Minibinder edits against Vampirovibrio guanylate kinase

The target is guanylate kinase from Vampirovibrio.

Target sequence: MDDPTAMNPTIPGRIYIITGPSGVGKGSLCQLLLEAEPRLRLSVSATSRIMRAGETDGVSYHFKTRPEFEAMIAHDQAQPDPILHELLEWAEYNGNYYGTPRQAVEETLSNGGDMLLEIETQGALQVKRKFEAACLLFIAPPSFEELERRLRVRGTEAEPDIENRLRLSRHEMTLQDQFDYVLVNENLKTCLQAIQAIIHQKQGAGVGG

Starting binder sequence: MLKLKKLIVTANLKNRKDAKEFERDIIEFLKENDDDDDDDDDDIKVKRVLRPSKKKKNTYIFEFLFYED

Folding the sequences together gives this model.
């Protein structure tokens, strides 16, 4: 295998999307990947949620007002040319919008960098339809029963909230067969190394990759 | 005090040739891509279960077994 770190600036980068149920360690994996992979950049999402203490605009999120975000959605819905869209994907969760700004992603890719998206499963599928070369990574628990056990052992949530999370997780797990890779995260270091191997394989797979 | 650990990867790949290539690439990376490693560099054993799904015939399941302190 040729050395994938020998970057060719005329070869565009690739989108990597990490998703999966809450509690499987996605955030830790993303942090470790960013530290380990010099070509990889994290996409900063846009949100209509109010900034919390300790968050910074342009770093944690691109914070928008709800009308500003709705204007972005309306713009894209009225725009027939996807290259002029402001968002690659968006979703509403718990009364707030979340979305992926298109321009930053495409600038990183055209400069030969790779872009990491940590987004909801439905948003990941939206991006895949637009970028067939995107690499979809679903991080799964060993089983649904193990996910349920982990949620109940934490003891930080009331029973109705746990049931809601399990319902959402059950739905998300039905979508995993639409992903390019499903990884069971029983060991964080090994899961990270498997993702790194996938990234390096894609970087070395030839033109365009 | 070695403990047996497992990594399961399900991948959508075009064919068995690609699946064999994928398996080889992951194993090489898990060994840190270096043939000049320590005395006992083969702590990773691969037990692969390659079963194309009847509904998803390009889906391959890999089970990597390894020992860790």
């Amino acid at each position: 295998m040729d050395d994938p770190t020998a970057m060719n600036p005329t070869i565009p980068g690739r989108i990597y999307i990490i998703t999966g149920p809450s509690g499987v360690g996605k955030g830790s994996l993303c942090q470790l990947l960013l530290e380990a992979e010099p070509r990889l950049r994290l996409s900063v999402s846009a949100t209509s949620r109010i900034m919390r203490a300790g968050e910074t605009d342009g770093v944690s999120y691109h914070f928008k007002t709800r009308p500003e975000f709705e204007a972005m959605i309306a713009h894209d819905q009225a725009q027939p040319d996807p290259i002029l869209h402001e968002l690659l994907e968006w979703a509403e969760y718990n009364g707030n919008y979340y979305g992926t700004p298109r321009q930053a992603v495409e600038e990183t890719l055209s400069n030969g960098g790779d872009m990491l998206l940590e987004i909801e499963t439905q948003g990941a599928l939206q991006v895949k339809r637009k970028f067939e070369a995107a690499c979809l990574l679903f991080i799964a628990p060993p089983s649904f029963e193990e996910l349920e056990r982990r949620l109940r052992v934490r003891g930080t949530e009331a029973e109705p909230d746990i049931e809601n999370r399990l319902r959402l997780s059950r739905h998300e797990m039905t979508l995993q067969d639409q992903f390019d890779y499903v990884l069971v995260n029983e060991n964080l270091k090994t899961c990270l190394q498997a993702i790194q191997a996938i990234i390096h394989q894609k970087q070395g797979a030839g033109v365009g990759g | 005090m070695l403990k047996l650990k497992k990594l399961i990867v399900t991948a959508n790949l075009k064919n068995r040739k690609d699946a064999k290539e994928f398996e080889r690439d992951i194993i090489e990376f898990l060994k840190e891509n270096d043939d000049d490693d320590d005395d006992d560099d083969d702590d990773i054993k691969v037990k692969r279960v390659l079963r194309p799904s009847k509904k998803k015939k390009n889906t391959y399941i890999f089970e990597f077994l390894f020992y860790e302190d």

Every structure and binding outcome here comes from prediction, and nothing has been measured.

Candidate 1. The edit is A to R at position 11, in the binder's first strand, where alanine rests against target Y181. Predicted affinity decreases, and the starting design remains the parent. The complex can no longer be modelled with confidence. A long, charged side chain probably fits poorly where a methyl group meets the tyrosine ring.

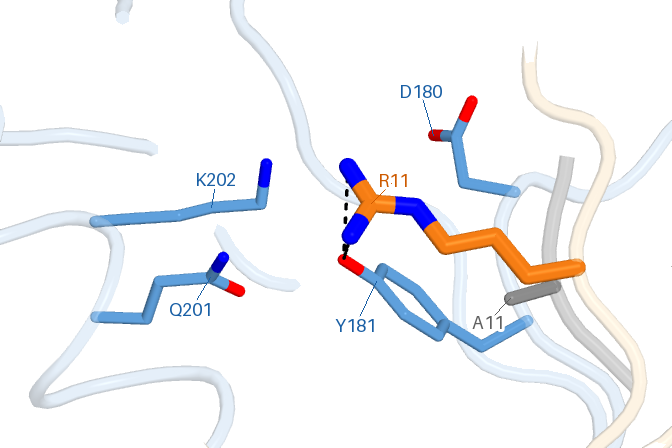
A to R at binder position 11 near target D180, Y181, Q201 and K202, with the old side chain gray, the new one orange and target residues blue. Each close-up shows one of several predicted models, with close polar atoms joined by dashes; some don't hold up in repeat predictions, and the text doesn't count them.

Candidate 2. E becomes D at position 68, in the third strand, where glutamate hydrogen-bonds to target N187. Computed binding is about the same, so the parent stays. The shorter aspartate only grazes target N187 and K189, and binder L7 loses contact with target T190. The hydrogen bond appears dispensable.

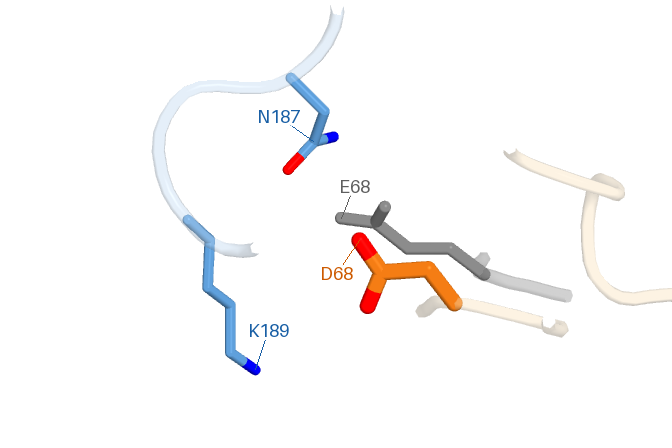
E to D at position 68, with target N187 and K189.

Candidate 3. The edits are L to I at position 7, D to N at 25 and L to F at 65. L7, in the first strand, touches target T190; D25, in the helix, hydrogen-bonds to target Q201; and L65, in the third strand, makes no lasting target contact. Predicted affinity hardly moves, and the edits are dropped. I7 meets target C191 instead, N25 just brushes Q201, and F65 stays off the interface. Each may be tolerated, or their effects may cancel.

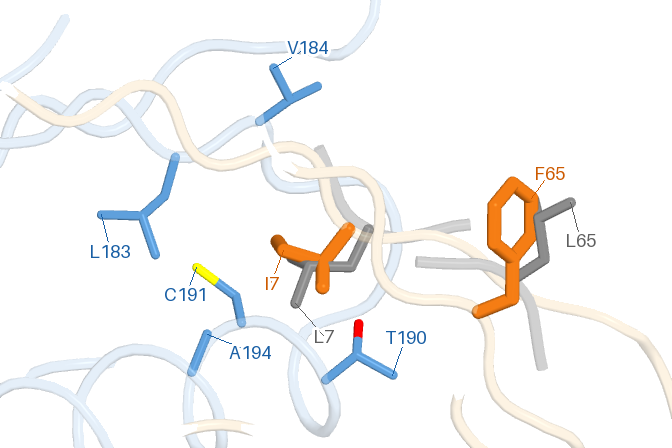
L to I at position 7 and L to F at 65, with target L183, V184, T190, C191 and A194.

Candidate 4. D changes to K at position 25, replacing the hydrogen-bond partner of target Q201. The edit is computed to be neutral and is not kept. Lysine lies against target A197, while binder L30 and N33 gain contacts with target T190 and K189, respectively. The added packing may simply offset the lost hydrogen bond.

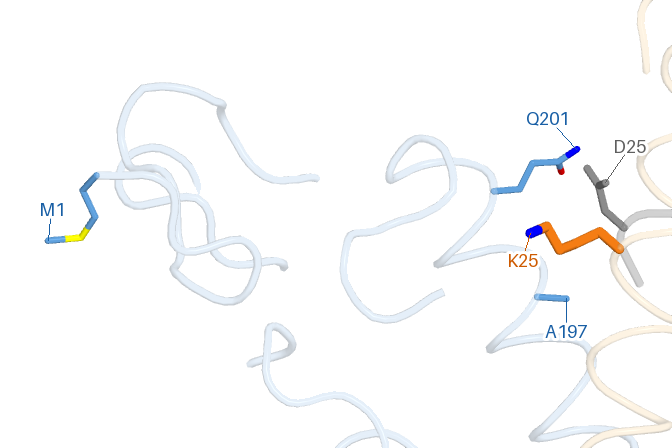
D to K at position 25, with target M1, A197 and Q201.

Candidate 5. A becomes Q at position 11, the alanine beside target Y181. This is predicted to destabilize the complex, and the parent is retained. As with arginine, no reliable binding arrangement emerges. Glutamine is uncharged, so the shared problem is more likely size or polarity than charge alone.

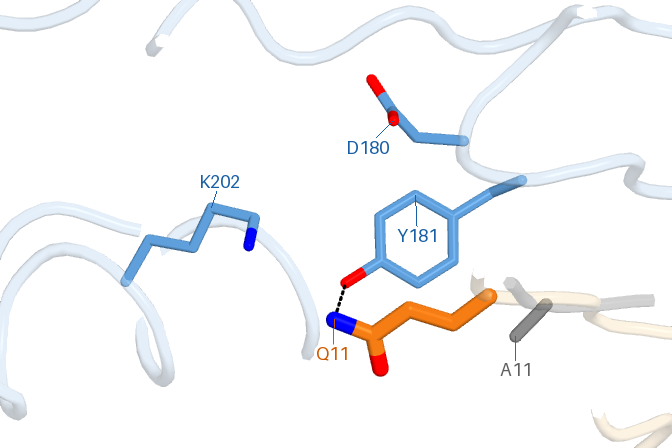
A to Q at position 11, with target D180, Y181 and K202.

Candidate 6. The edit is I to T at position 8, in the first strand, where isoleucine touches target V184 and pairs with it backbone to backbone. Computed binding goes up, making this the new parent. Threonine keeps both interactions. Binder K6 gains a salt bridge to target E186, L7 reaches target A194, and L30 meets target T190. Threonine retains the beta branching that suits a strand, and its smaller, more polar side chain may let the neighbors settle closer.

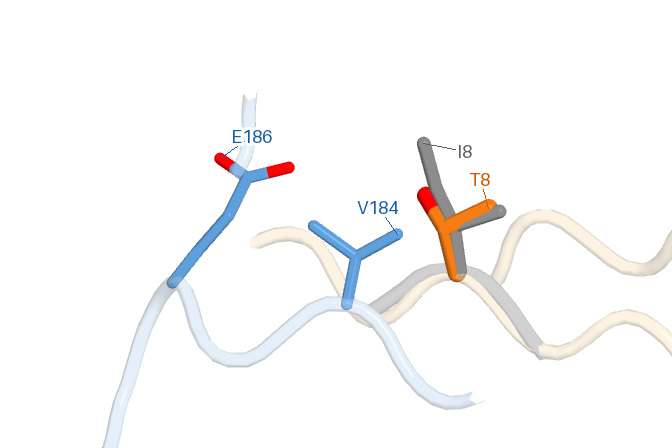
I to T at position 8, with target V184 and E186.

Candidate 7. F changes to V at position 66, in the third strand, where the ring leans on target T190. Predicted affinity is essentially unchanged, and the parent stands. Valine falls short of the target, and a salt bridge the parent makes between binder E68 and target K189 disappears. The third strand seems to add little to the interface.

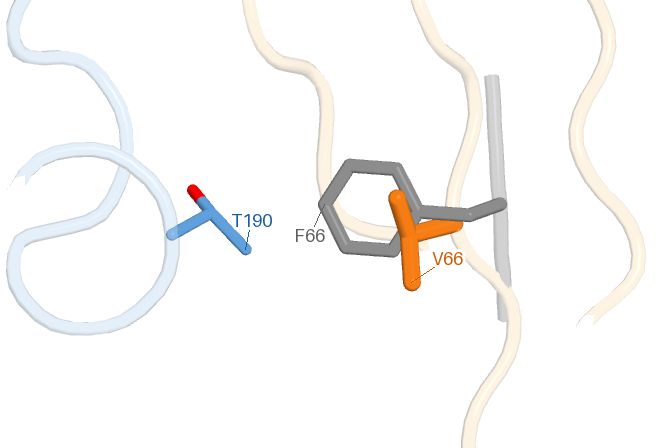
F to V at position 66, with target T190.

Candidate 8. The edits are V to Y at position 9 and F to D at 22. V9, in the first strand, contacts target L183, and F22, in the helix, sits against target Y181 and I198. Predicted affinity is much lower, and both edits are discarded. No trustworthy model of the complex results. Tyrosine may crowd the strand pairing, and aspartate would put a charge on a hydrophobic patch, but neither can be blamed individually.

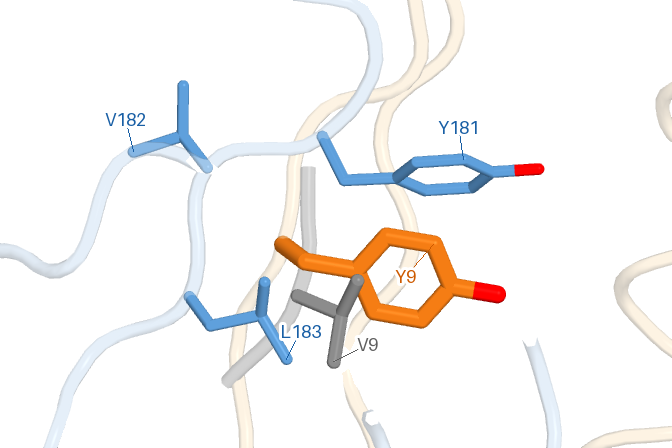
V to Y at position 9, with target Y181, V182 and L183.

Candidate 9. F becomes H at position 22, replacing the ring against target Y181 and I198. Computed binding holds level, so the parent keeps F22. Histidine touches target Y181 and Q201 and hydrogen-bonds to the tyrosine. Binder L13 and I26 gain contacts with target Y181 and A197, respectively, while the salt bridges from binder K6 and E68 are lost. A polar ring can apparently serve here, though the trade brings no net gain.

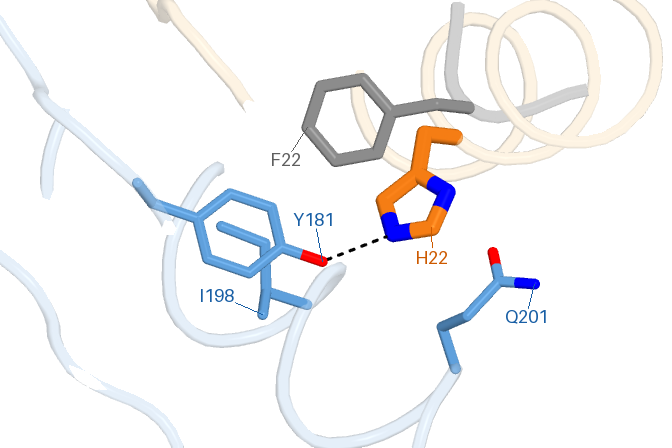
F to H at position 22, with target Y181, I198 and Q201.

Candidate 10. The helix receives D to K at position 25 and I to T at 26. In this parent, D25 only skims target A197 and Q201, and I26 rests on target A194. The pair is computed to be favorable and is carried forward. K25 stretches along target A197, H200 and Q201, while T26 lightly touches A194 and A197. Binder L13 meets target Y181, E21 meets Q201, and D18 makes a backbone hydrogen bond to Q201, although the K6 and E68 salt bridges go. The smaller residue at 26 may let the helix reseat. Lysine alone had no clear effect in an earlier parent, but threonine is never tried alone, so the credit stays with the pair.

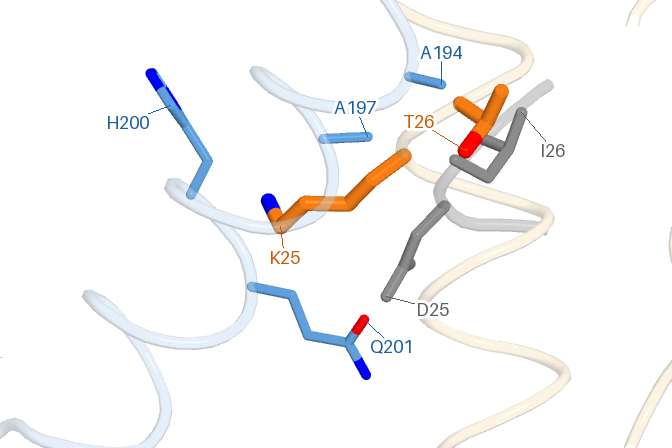
D to K at position 25 and I to T at 26, with target A194, A197, H200 and Q201.

Candidate 11. The edit is D to Y at position 34, a helix residue with no consistent target contact. Predicted affinity increases, and this design becomes the parent. Tyrosine makes only glancing contact with target T190 and Q193. Binder F22 now touches target Q201, T26 hydrogen-bonds to it, and N33 makes a backbone hydrogen bond to target Q193, while the contacts just gained by L13, D18 and E21 vanish. The benefit may be indirect, since removing a charge at the start of an aspartate-rich stretch could steady the helix.

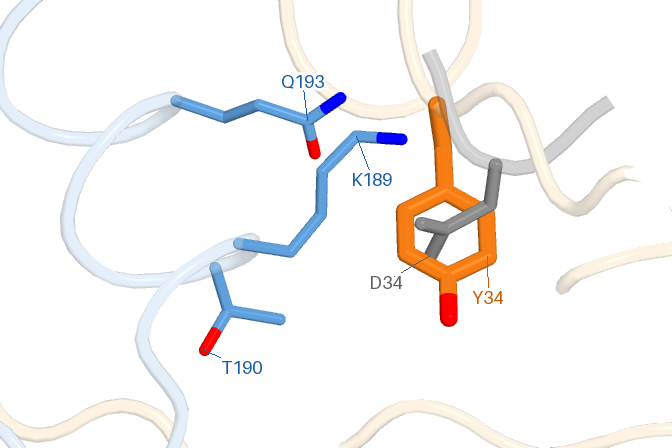
D to Y at position 34, with target K189, T190 and Q193.

Candidate 12. The first strand takes K to G at position 5, L to V at 7 and V to I at 9. K5 grazes target N187 and T190, L7 contacts T190 and A194, and V9 contacts L183. Together the edits are predicted to stabilize the complex, and all enter the parent. G5 has no regular target contact, V7 keeps T190, and I9 keeps L183. Binder K6 regains its salt bridge to target E186, N33 trades its hydrogen bond to target Q193 for packing, and F66 leaves target T190. Beta-branched residues at both 7 and 9 may favor the paired strand, though no edit is isolated.

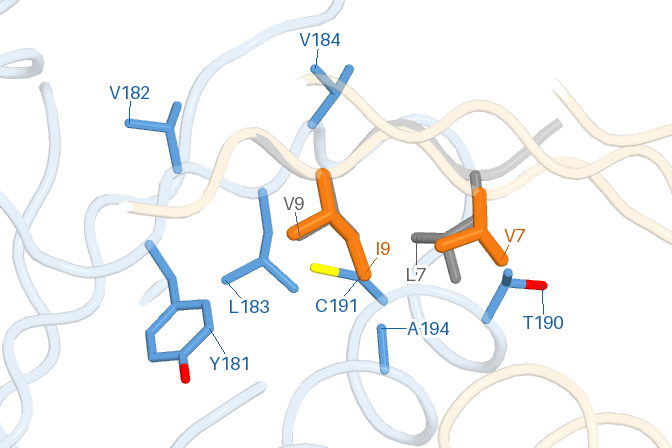
V to I at position 9 and L to V at 7, with target Y181 through V184, T190, C191 and A194.

Candidate 13. The edits are K to N at position 25, N to A at 33 and K to G at 54. In the helix, K25 touches target Q201 and N33 touches target Q193; K54 is in a loop with no persistent target contact. Computed binding goes down, so the parent is unchanged. N25 still meets Q201, A33 scarcely reaches Q193, and G54 remains off the interface. Binder V7 and F66 gain contacts with target A194 and T190, respectively. These contacts do not explain the decline.

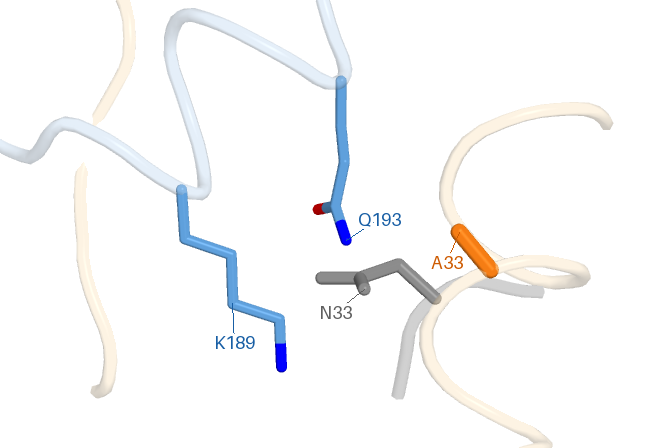
N to A at position 33, with target K189 and Q193.

Candidate 14. E becomes A at position 28, a helix site that does not engage the target. Predicted affinity is about equal to the parent's, and the edit is left out. Alanine makes no lasting contact either, as expected if this site faces away from the interface.

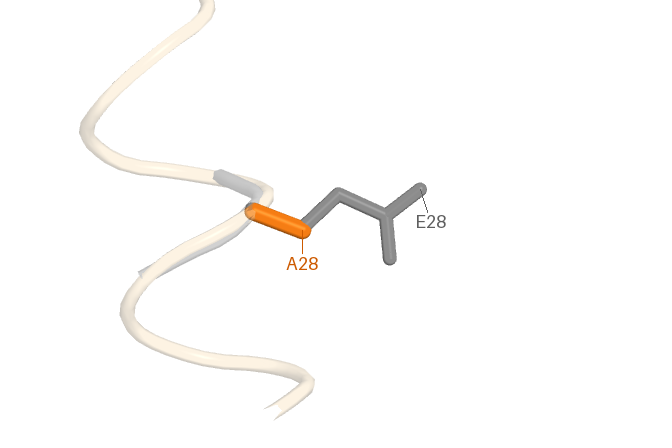
E to A at position 28, with no target residue close enough to be drawn.

Candidate 15. The edits are K to E at position 6, I to L at 9, F to L at 22 and L to F at 30. K6 forms the salt bridge with target E186, I9 touches L183, F22 touches Y181, I198 and Q201, and L30 touches Q193. Computed binding shows no clear change, and the parent stays. E6 puts a like charge beside target E186. L9 adds target Y181, L22 lies on A197 and I198, and F30 adds T190. Binder V7, L13 and D18 gain contacts, while T26 loses its hydrogen bond and N33 its packing. The new hydrophobic contacts may balance the charge repulsion.

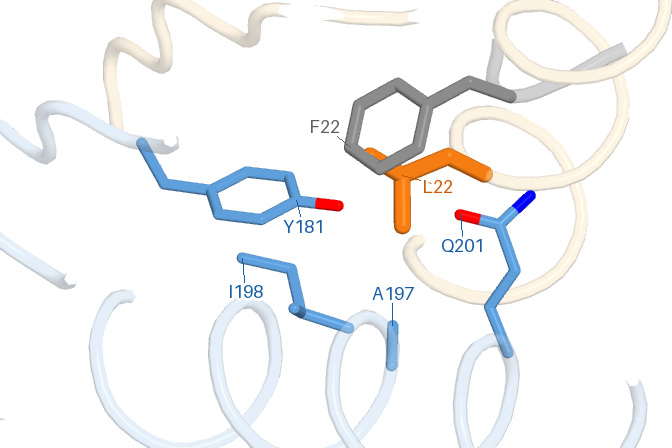
F to L at position 22, with target Y181, A197, I198 and Q201.

Candidate 16. The edits are K to N at position 25, N to A at 33, R to K at 48 and P to A at 52. K25 and N33 contact target Q201 and Q193, respectively, while R48 and P52, in the second strand, have no sustained target contact. Predicted affinity is higher, and all the edits are kept. N25 and A33 maintain those contacts, binder T26 gains packing with target A197, and Y34 hydrogen-bonds to target T190. K48 and A52 stay off the interface. Candidate 13 has the same helix edits and the opposite outcome, which points to positions 48, 52 and 54. Replacing proline may regularize the second strand, whereas glycine may loosen the loop, but neither is tested alone.

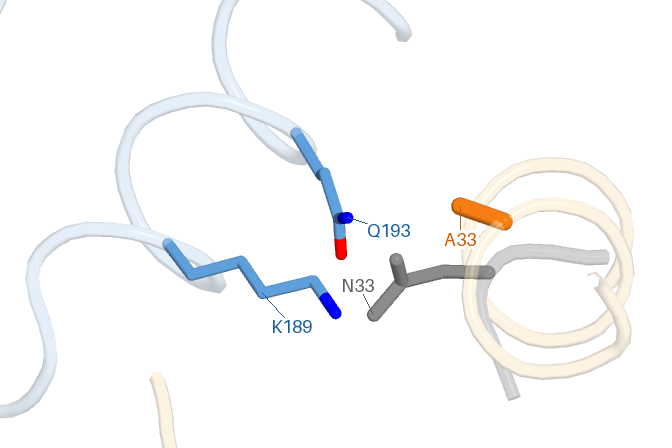
N to A at position 33, with target K189 and Q193.

Candidate 16 is the best design overall, with a confidently modelled interface and a predicted affinity far higher than that of the starting design.

Final binder sequence: MLKLGKVTITANLKNRKDAKEFERNTIEFLKEAYDDDDDDDDDIKVKKVLRASKKKKNTYIFEFLFYED

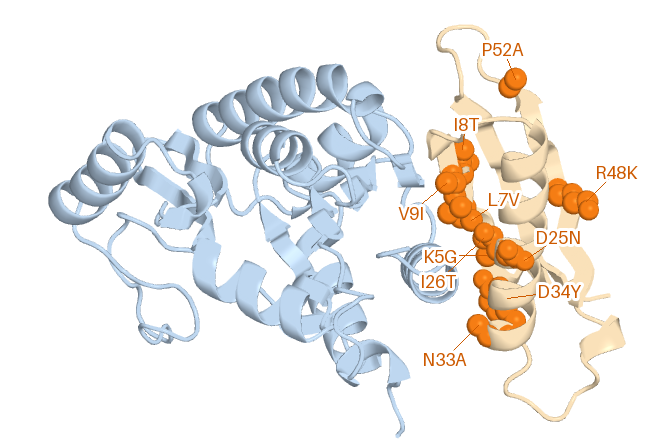
The whole final complex, with the target pale blue, the binder pale orange and the side chains that differ from the start as orange spheres.

Against this target, the predictions favor a strand that pairs with the target's own strand, with binder positions 8, 10 and 12 making backbone hydrogen bonds to target V184, V182 and D180. They favor threonine over isoleucine at 8, mid-sized aliphatic residues at 7 and 9 against target T190, A194 and L183, and alanine at 11 against target Y181. Lysine at 6 complements target E186, though gains are possible without that salt bridge.

The favored designs also lay a helix along the target helix from T190 to Q201. Phenylalanine at 22 covers target Y181 and I198, with histidine tolerated and leucine tolerated alongside other edits. F29 lies on target Q196, A197 and H200, and L30 and A33 meet Q193. T26 and Y34 supply hydrogen bonds to target Q201 and T190, while position 25 accepts several polar residues. Positions 28, 66 and 68 appear to matter little. The predictions argue against long polar side chains at 11 and, most strongly, against combining tyrosine at 9 with aspartate at 22.